# A nanobody against phosphomevalonate dehydratase: reading an interface change by change

The target is phosphomevalonate dehydratase from Ignisphaera, in a sequence that may be one domain of it.

Target: MPSKRTLIAKVKARVVGRSVSGEALVSTVPISFLGDVDKETGVIISPENPLKGVSIANRILVVERTRGSTVGIYVLYALAKRGRAPKAIVASKPDPVVIAGSVLCDVTYVYGVPRNVIEKIRCGDLVDVDAERGEVMFWRVER

Starting nanobody, numbered sequentially from its first residue: DVQLVESGGGLVQPGGSLRLSCAASESIAGILLLAWYRQGPGEQRELVAVISDILRIFYADSVKGRFTISRDNAKNMVYLLMSNLRPEDTAVYYCNRIPPGPWGQGTQVTVSS

The predicted pose of the binder on its target:
Amino acid sequence: MPSKRTLIAKVKARVVGRSVSGEALVSTVPISFLGDVDKETGVIISPENPLKGVSIANRILVVERTRGSTVGIYVLYALAKRGRAPKAIVASKPDPVVIAGSVLCDVTYVYGVPRNVIEKIRCGDLVDVDAERGEVMFWRVER
Amino acid sequence: DVQLVESGGGLVQPGGSLRLSCAASESIAGILLLAWYRQGPGEQRELVAVISDILRIFYADSVKGRFTISRDNAKNMVYLLMSNLRPEDTAVYYCNRIPPGPWGQGTQVTVSS
């Protein structure tokens, strides 16, 4: 099933971790790994999140910001051990808890993406993270 | 709780180097994340560098390329090698695990001409 892709944006950003590519899962509300995500399945369980019932596993989670909690590192770690962590987390604002979790869990963390770029991204868009260049590309995939 | 004691600070000229040490009261081999923080005058404590048990490392942008974090599990030590120091690196430096345990007194680094 061949796809056409159109570049939405190419931006400089801070990348913690390795280069990855994957499908965007966009949260329109901040996510806390403690309380908003099931530590065994990666499923979003927050009733206030439109993505409730959707797993973050092996997706690139796109969110303006996270709500940091030092206990949230344990949720991300548990998911990573089960193979259900996201490939990457992409955000506008840095979160030191997620930085630490990225280091521990080998989950790529991208921050400093402008808010107006985040607002253009939709679930299903393709995200290419280039850790060496500190760049992120977002592509709209037409099916 | 592991106790962590910082040392090695001092007064240094711009462009100079210092090695900070962090001695642990018990084994650090099982500690998944160790970090250095700093707090400048009138500022909040900020993360400087993180090192995992398998030697994955993060540096804050302000210090990347100038600072090196390391850990020696056999000696229960964490180190921060600081080079090409600048006046804005002036701060009290702290080491801790993540999530943090009790904070030590820190070690003062002063960079002045």
């Amino acid at each position: 099933m061949p796809s056409k892709r159109t570049l939405i944006a190419k931006v400089k950003a801070r990348v913690v971790g390795r280069s990855v590519s994957g499908e965007a899962l966009v949260s329109t509300v901040p996510i806390s790994f403690l309380g908003d995500v099931d530590k065994e399945t990666g499923v979003i369980i927050s009733p206030e999140n439109p993505l409730k019932g959707v797993s973050i596993a092996n997706r690139i989670l796109v969110v303006e910001r996270t709500r940091g909690s030092t206990v949230g590192i344990y949720v991300l770690y548990a998911l990573a051990k089960r193979g259900r962590a996201p490939k990457a987390i992409v955000a506008s604002k840095p979160d030191p808890v997620v930085i630490a979790g990225s280091v521990l869990c080998d989950v790529t963390y991208v921050y400093g993406v402008p808010r107006n770029v985040i607002e253009k991204i939709r679930c299903g868009d393709l995200v290419d993270v280039d850790a060496e260049r500190g760049e992120v590309m977002f592509w709209r995939v037409e099916r | 709780d592991v106790q962590l004691v910082e040392s090695g600070g001092g007064l240094v000229q711009p462009g100079g180097s210092l090695r900070l040490s962090c001695a642990a009261s018990e084994s650090i081999a099982g500690i998944l994340l160790l970090a250095w923080y700093r707090q400048g005058p009138g500022e909040q404590r900020e993360l400087v560098a993180v090192i995992s048990d398998i030697l994955r490392i993060f540096y804050a942008d302000s210090v990347k390329g100038r600072f090196t974090i390391s850990r020696d599990n056999a000696k229960n030590m964490v180190y921060l090698l600081m080079s090409n120091l600048r006046p804005e690196d002036t701060a009290v430096y702290y080491c801790n695990r993540i999530p943090p345990g009790p904070w030590g007194q820190g070690t003062q680094v002063t960079v002045s001409s």

Nothing here is measured: the structures are computed, and the effect of each change is inferred from a prediction model's interface score.

## CDR2 beside the target's R14

Round 1 makes one change in CDR2, Y59→W. The variant is inferior by the score, so the starting design remains the best design so far. Before the change, the backbone of the binder's Y59 hydrogen-bonds to the target's R14, which lies in a strand. With W59 the model no longer places the nanobody with confidence, and no contact can be read for the new residue. Tryptophan is bulkier than tyrosine, so a lack of room is a possible reason, but the contacts do not settle it.

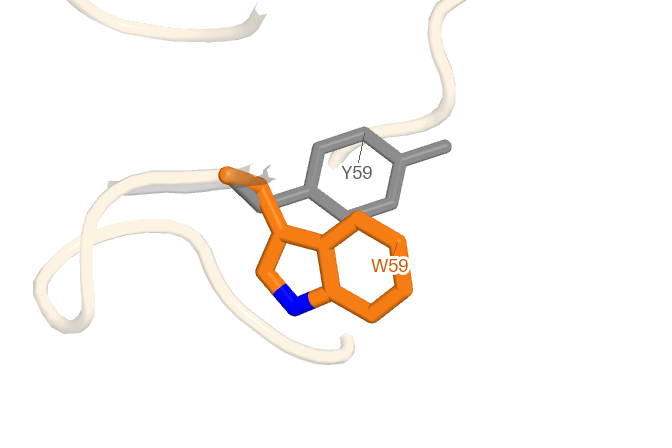
Close-up of Y59→W, with the old side chain gray and the new one orange; target residues are blue in these views, but none is close enough to be drawn here. Here and below, any dashes link polar atoms that lie close in one sampled model; the text follows the consensus of the predictions, so the two can differ.

Round 2 returns to the same position with a different residue, Y59→E. By the score this variant is superior, and it becomes the best design so far. The backbone hydrogen bond from binder residue 59 to the target's R14 is present before and after, so that bond cannot explain the gain. What differs is the side chain: glutamate is negatively charged and R14 positively charged, and this attraction probably helps. Nearby, the binder's D61, which already forms a salt bridge with R14, also gains a hydrogen bond to the target's Y111.

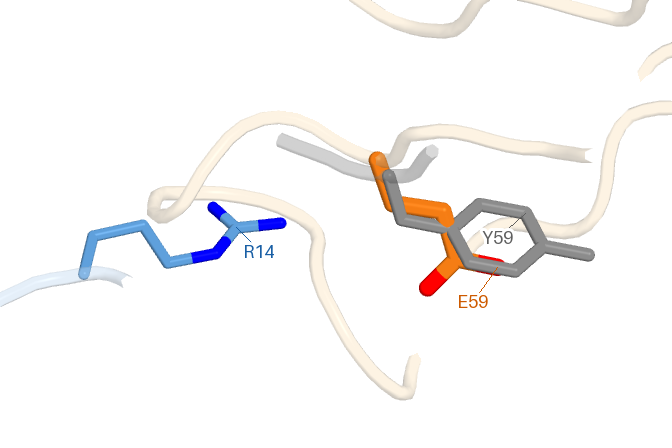
Close-up of Y59→E beside the target's R14.

## CDR2 against the end of the V103–L104 helix

Round 3 changes another CDR2 residue, R56→F. The result is far inferior by the score, and the design with E59 stays in place. In that design, R56 packs against the target's V103, and its side chain hydrogen-bonds to the backbone of L104. No confident placement survives the change. Phenylalanine can offer a greasy surface to V103, but its side chain cannot form hydrogen bonds, which is the likely reason for the loss.

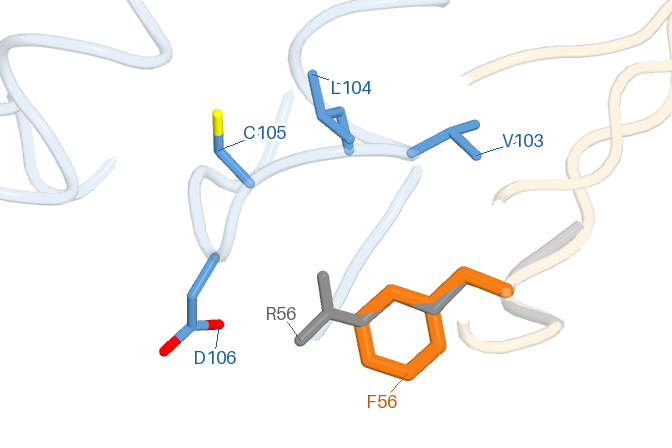
Close-up of R56→F, laid onto the earlier design's pose, near the target's V103, L104, C105 and D106.

## CDR1 and CDR2 around the same helix

Round 4 combines three changes: L32→V in CDR1, with D53→Y and R56→N in CDR2. Together they are far inferior by the score, and the best design so far is unchanged. The binder's L32 had packed on the target's Y77 and L104, and R56 had held V103 and the backbone of L104, while D53 had no steady contact with the target. The new model gives no dependable pose for any of the three. Asparagine is polar but much shorter than arginine, so it may not reach as far. The three changes came together, so their shares of the damage cannot be separated.

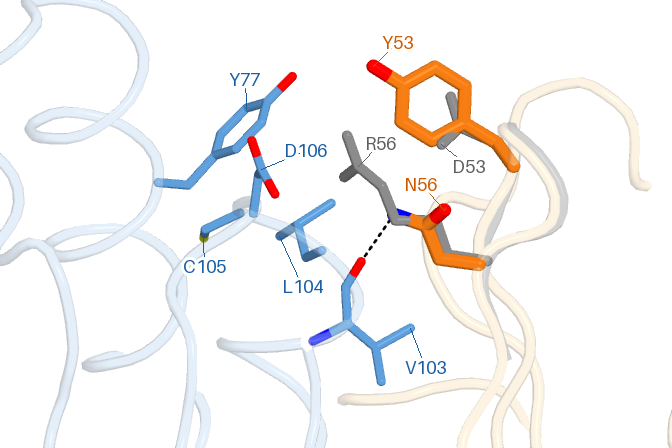
Close-up of R56→N and D53→Y, with the target's Y77, V103, L104, C105 and D106.

Round 5 also joins three changes: L32→M and L33→F in CDR1, and I57→M in CDR2. This variant, too, is far inferior by the score and is not carried forward. The two leucines are the main CDR1 contacts: L32 meets the target's Y77 and L104, and L33 meets A100, V103 and L104. I57 makes only slight contact with V103. All three replacements are still hydrophobic, yet the predicted placement is lost. Size and shape may therefore matter here as well as greasiness, although no single change is isolated.

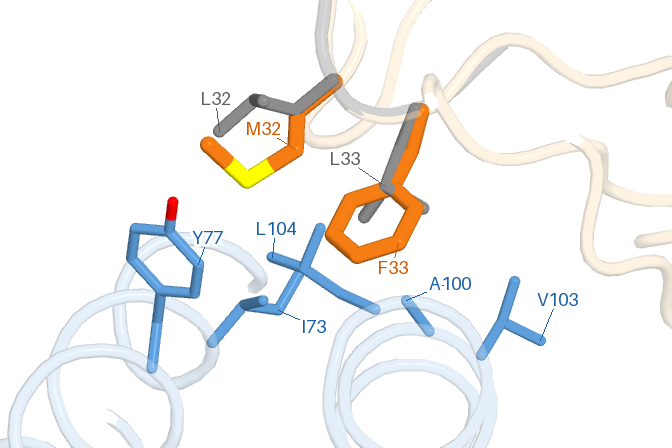
Close-up of L33→F and L32→M, laid onto the earlier design's pose, near the target's I73, Y77, A100, V103 and L104.

## Along the length of CDR2

Round 6 alters three CDR2 positions, D53→L, R56→M and F58→Y. Set against the best design so far, the combination is far inferior by the score and is dropped. F58 had packed on the target's R14, V16 and I99, and R56 had made its usual contacts with V103 and the backbone of L104; D53 had touched nothing steadily. Confidence in the pose disappears. Methionine is long and flexible but has neither arginine's charge nor its hydrogen bonds, which may account for much of the loss. The round says little about Y58 by itself.

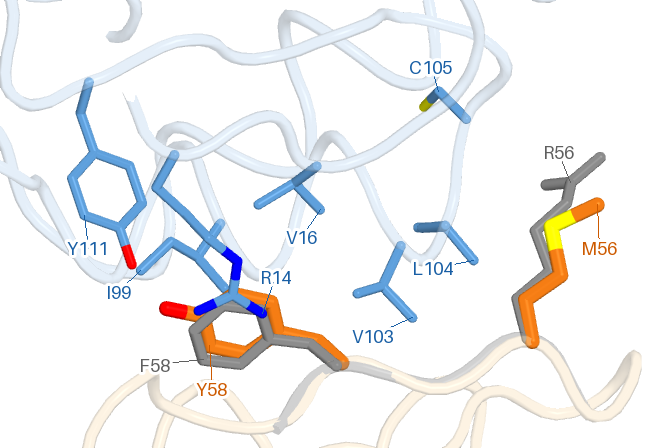
Close-up of F58→Y and R56→M, laid onto the earlier design's pose, with the target's R14, V16, I99, V103, L104, C105 and Y111.

Round 7 brings R56→A, I57→L and E59→D, all in CDR2. The score again puts the variant far below the best design so far, making it inferior by a wide margin, and none of the changes is kept. Alanine removes nearly all of the side chain that had reached V103 and the backbone of L104 on the target, a plausible source of the loss. Aspartate keeps the negative charge of E59 on a shorter side chain, but the model finds no reliable pose in which to judge it, or to judge L57.

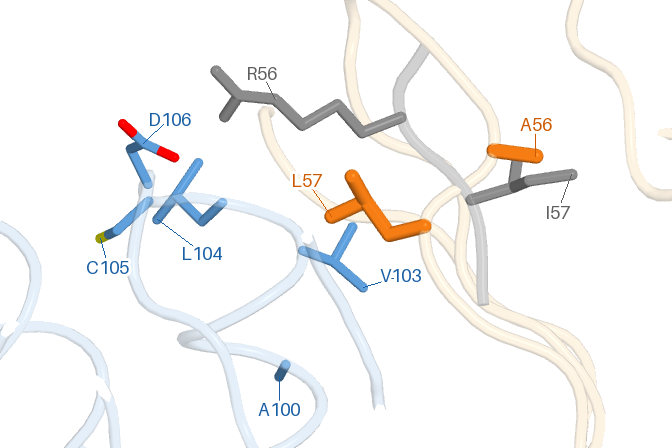
Close-up of R56→A and I57→L, laid onto the earlier design's pose, near the target's A100, V103, L104, C105 and D106.

Round 8 makes three more CDR2 changes: I54→R, L55→G and F58→Y. This time the variant is superior by the score, and all three changes are carried forward. Positions 54 and 55 have no steady contact with the target before or after. Y58 keeps the packing of F58 on the target's R14, V16 and I99 and adds a hydrogen bond to Y111. Tyrosine has phenylalanine's aromatic ring plus a hydroxyl, so it can do both jobs, and this may explain the gain. The contributions of R54 and G55 remain unknown.

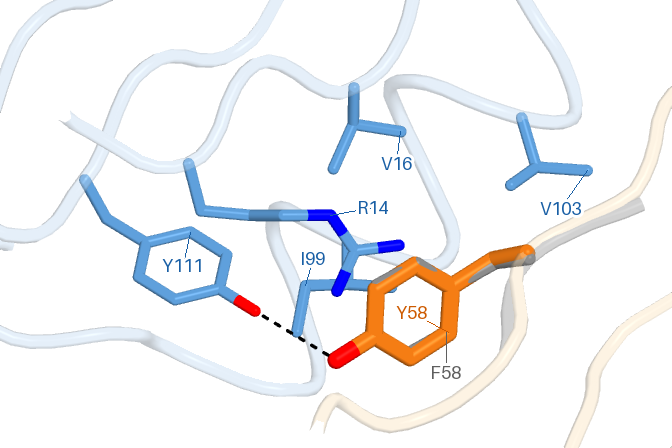
Close-up of F58→Y among the target's R14, V16, I99, V103 and Y111.

## CDR1 away from the contact surface

Round 9 tests one change in CDR1, A29→L. By the score it is neither superior nor inferior but about level, and the best design so far stays as it was. Neither A29 nor L29 has a steady contact with the target, which fits the lack of any clear effect.

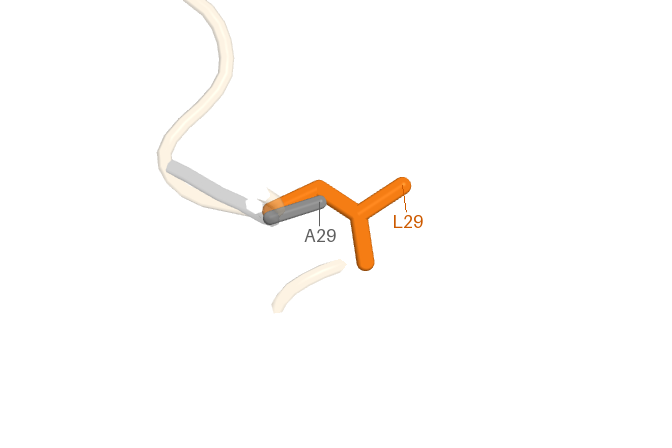
Close-up of A29→L, where no target residue is close enough to be drawn.

## CDR3 on the T70–Y74 helix

Round 10 moves to CDR3 with P99→N. The new version is inferior by the score, so P99 is retained. P99 packs on the target's T70 and Y74, both in a helix. N99 stays against T70 and gains a hydrogen bond to it, but loses Y74. Asparagine is more polar than proline and probably suits the face of an aromatic residue less well; the new bond does not make up the difference in the prediction.

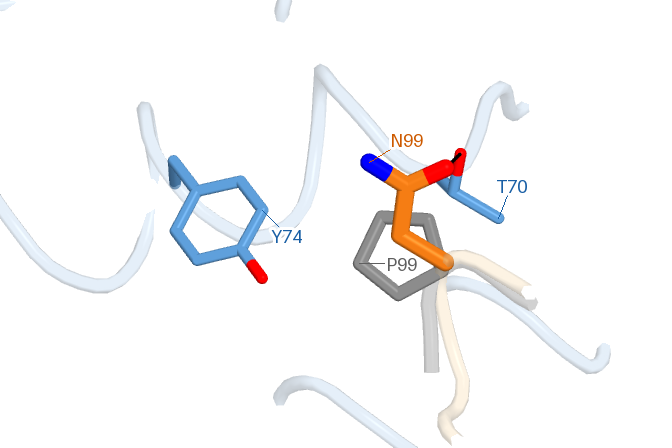
Close-up of P99→N at the target's T70 and Y74.

## Three loops changed together

Round 11 spreads its changes across the loops: L32→Y in CDR1, S52→T in CDR2 and P99→V in CDR3. The outcome is far inferior by the score, and the best design so far holds. Locally, not all looks bad. Y32 touches the target's Y74 and Y77 as well as L104, and T52 keeps the contact of S52 with V103. V99, however, keeps Y74 but loses T70. Elsewhere the binder's V50 loses V103, Y58 loses R14, and the backbone bond from E59 to R14 is gone. Tyrosine is much larger than leucine and may disturb the fit, but the changes were not tried separately.

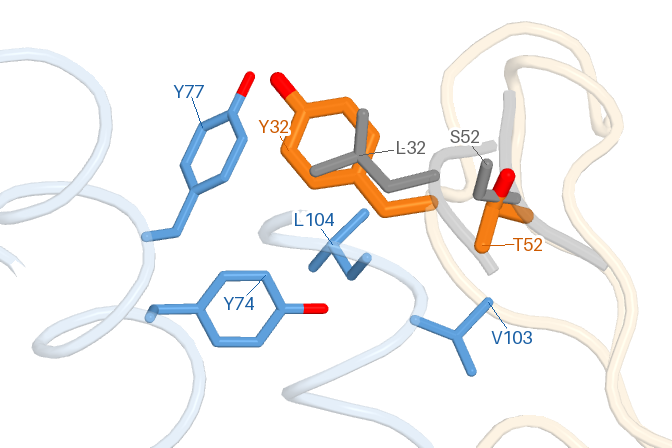
Close-up of L32→Y and S52→T near the target's Y74, Y77, V103 and L104.

## The V50 contact in CDR2

Round 12 is a single change, V50→R. It is far inferior by the score, and V50 stays. This small hydrophobic residue packs on the target's V103. With arginine there, the nanobody is modelled in a different pose, where the side chain of R50 hydrogen-bonds to the backbone of the target's P50 and K52. A long, charged side chain is a poor match for a valine, which probably disfavors the original placement.

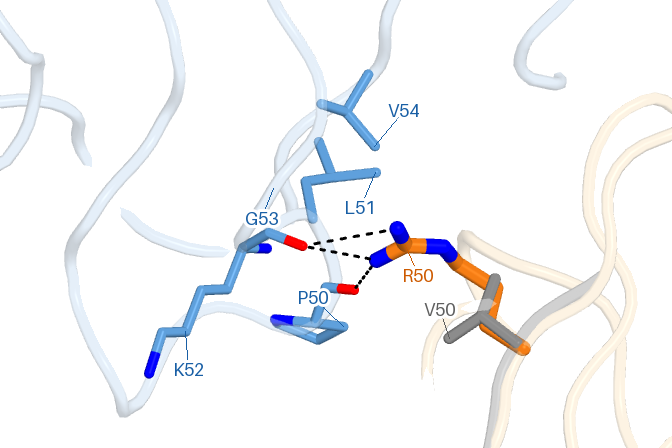
Close-up of V50→R, with the old binder laid onto the new pose, near the target's P50, L51, K52, G53 and V54.

## CDR3 and its neighbors

Round 13 combines A29→L and L34→V in CDR1 with I98→Y in CDR3. The variant is superior by the score, and all three changes are kept. Residues 29 and 34 have no steady target contact in either version, and A29→L alone had made no clear difference. I98 had packed on the target's A100; Y98 keeps that contact and adds T70 and I73. P99 also gains I73, while L33 loses it. Tyrosine's larger aromatic surface is the likeliest reason for the gain, though a part for V34 cannot be excluded.

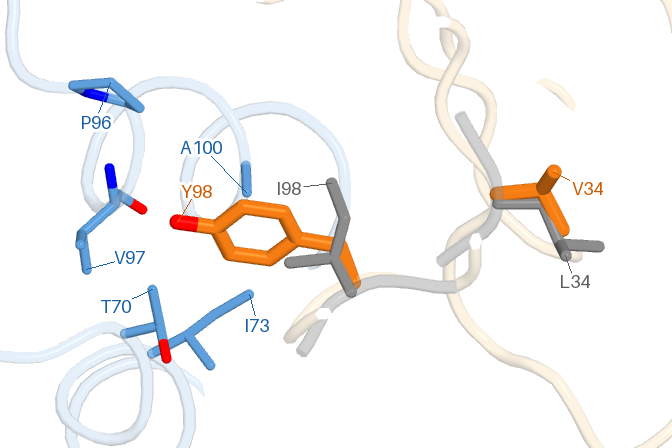
Close-up of I98→Y and L34→V, with the target's T70, I73, P96, V97 and A100.

Round 14 makes three changes: Y58→F in CDR2, and Y98→F and P99→G in CDR3. They leave the design inferior by the score, and it is set aside. F58 keeps the target's V16 and I99 but loses R14 and Y111, including the hydrogen bond to Y111. F98 retains the contacts of Y98, and its backbone gains a hydrogen bond to Y74. G99 has only faint contact with T70 and Y74, and none with I73. Glycine has no side chain to pack, so a weaker CDR3 contact is expected, but the loss at Y58 could matter as much. D61 also loses its contacts with Y111.

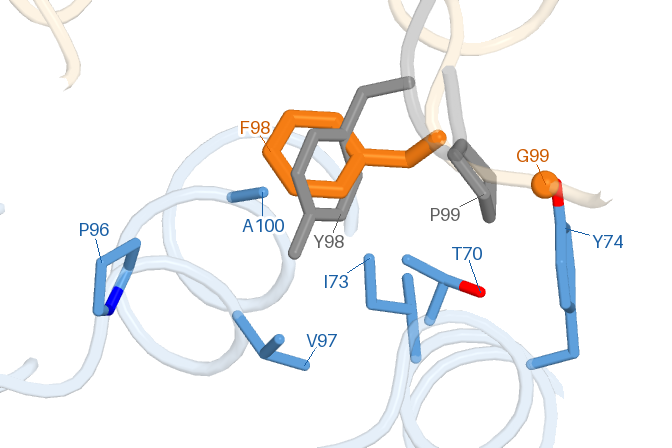
Close-up of Y98→F and P99→G near the target's T70, I73, Y74, P96, V97 and A100.

## CDR2 from V103 to R14

Round 15 changes I51→Y, R56→H and E59→M, all in CDR2. The combination is far inferior by the score and does not replace the best design so far. In that design the side chain of R56 bonds to the backbone of the target's V103 and L104 and packs on V103 and D106; H56 keeps only D106. Histidine is shorter than arginine, which probably limits its reach. M59 preserves the backbone bond to R14 but not the negative charge, and Y51 loses a slight contact with V103. A new bond from the side chain of Y98 to the backbone of T70 does not offset these losses, whose shares remain unresolved.

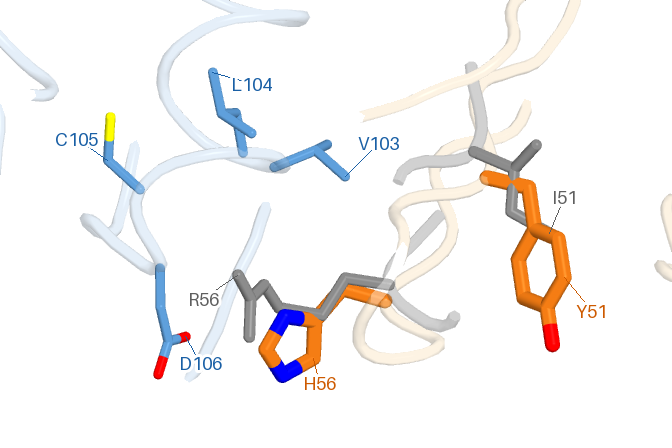
Close-up of R56→H and I51→Y near the target's V103, L104, C105 and D106.

## The whole interface

The overall best is the design from round 13, far superior by the score to the starting one. It carries A29→L, L34→V, I54→R, L55→G, F58→Y, Y59→E and I98→Y.

Final design: DVQLVESGGGLVQPGGSLRLSCAASESILGILLVAWYRQGPGEQRELVAVISDRGRIYEADSVKGRFTISRDNAKNMVYLLMSNLRPEDTAVYYCNRYPPGPWGQGTQVTVSS

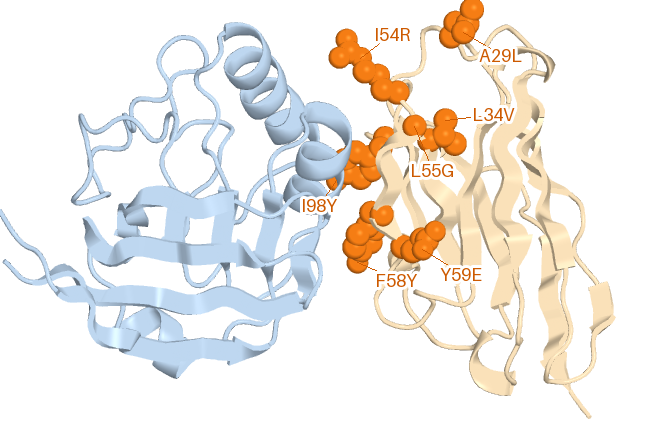
The whole final complex, with the target pale blue, the binder pale orange and the side chains that differ from the start shown as orange spheres.

## What this target wants from a binder

The predictions favor a binder that grips the V103–L104 helix end with arginine at position 56. All five replacements there score far worse, although only phenylalanine was tried alone. Position 50 wants a small hydrophobic residue against V103, and arginine there should be avoided. Leucines at 32 and 33 suit the greasy helix surface; every variant that altered them did badly, but always alongside other changes.

Near R14 and Y111, the predictions favor glutamate at 59, with tryptophan disfavored, and probably tyrosine at 58, which can both pack and hydrogen-bond. On the T70–Y74 helix, they favor proline at 99 over asparagine, and a broad aromatic residue at 98, most likely tyrosine. Above all, they advise against giving up a side chain that fits the surface for a new hydrogen bond alone.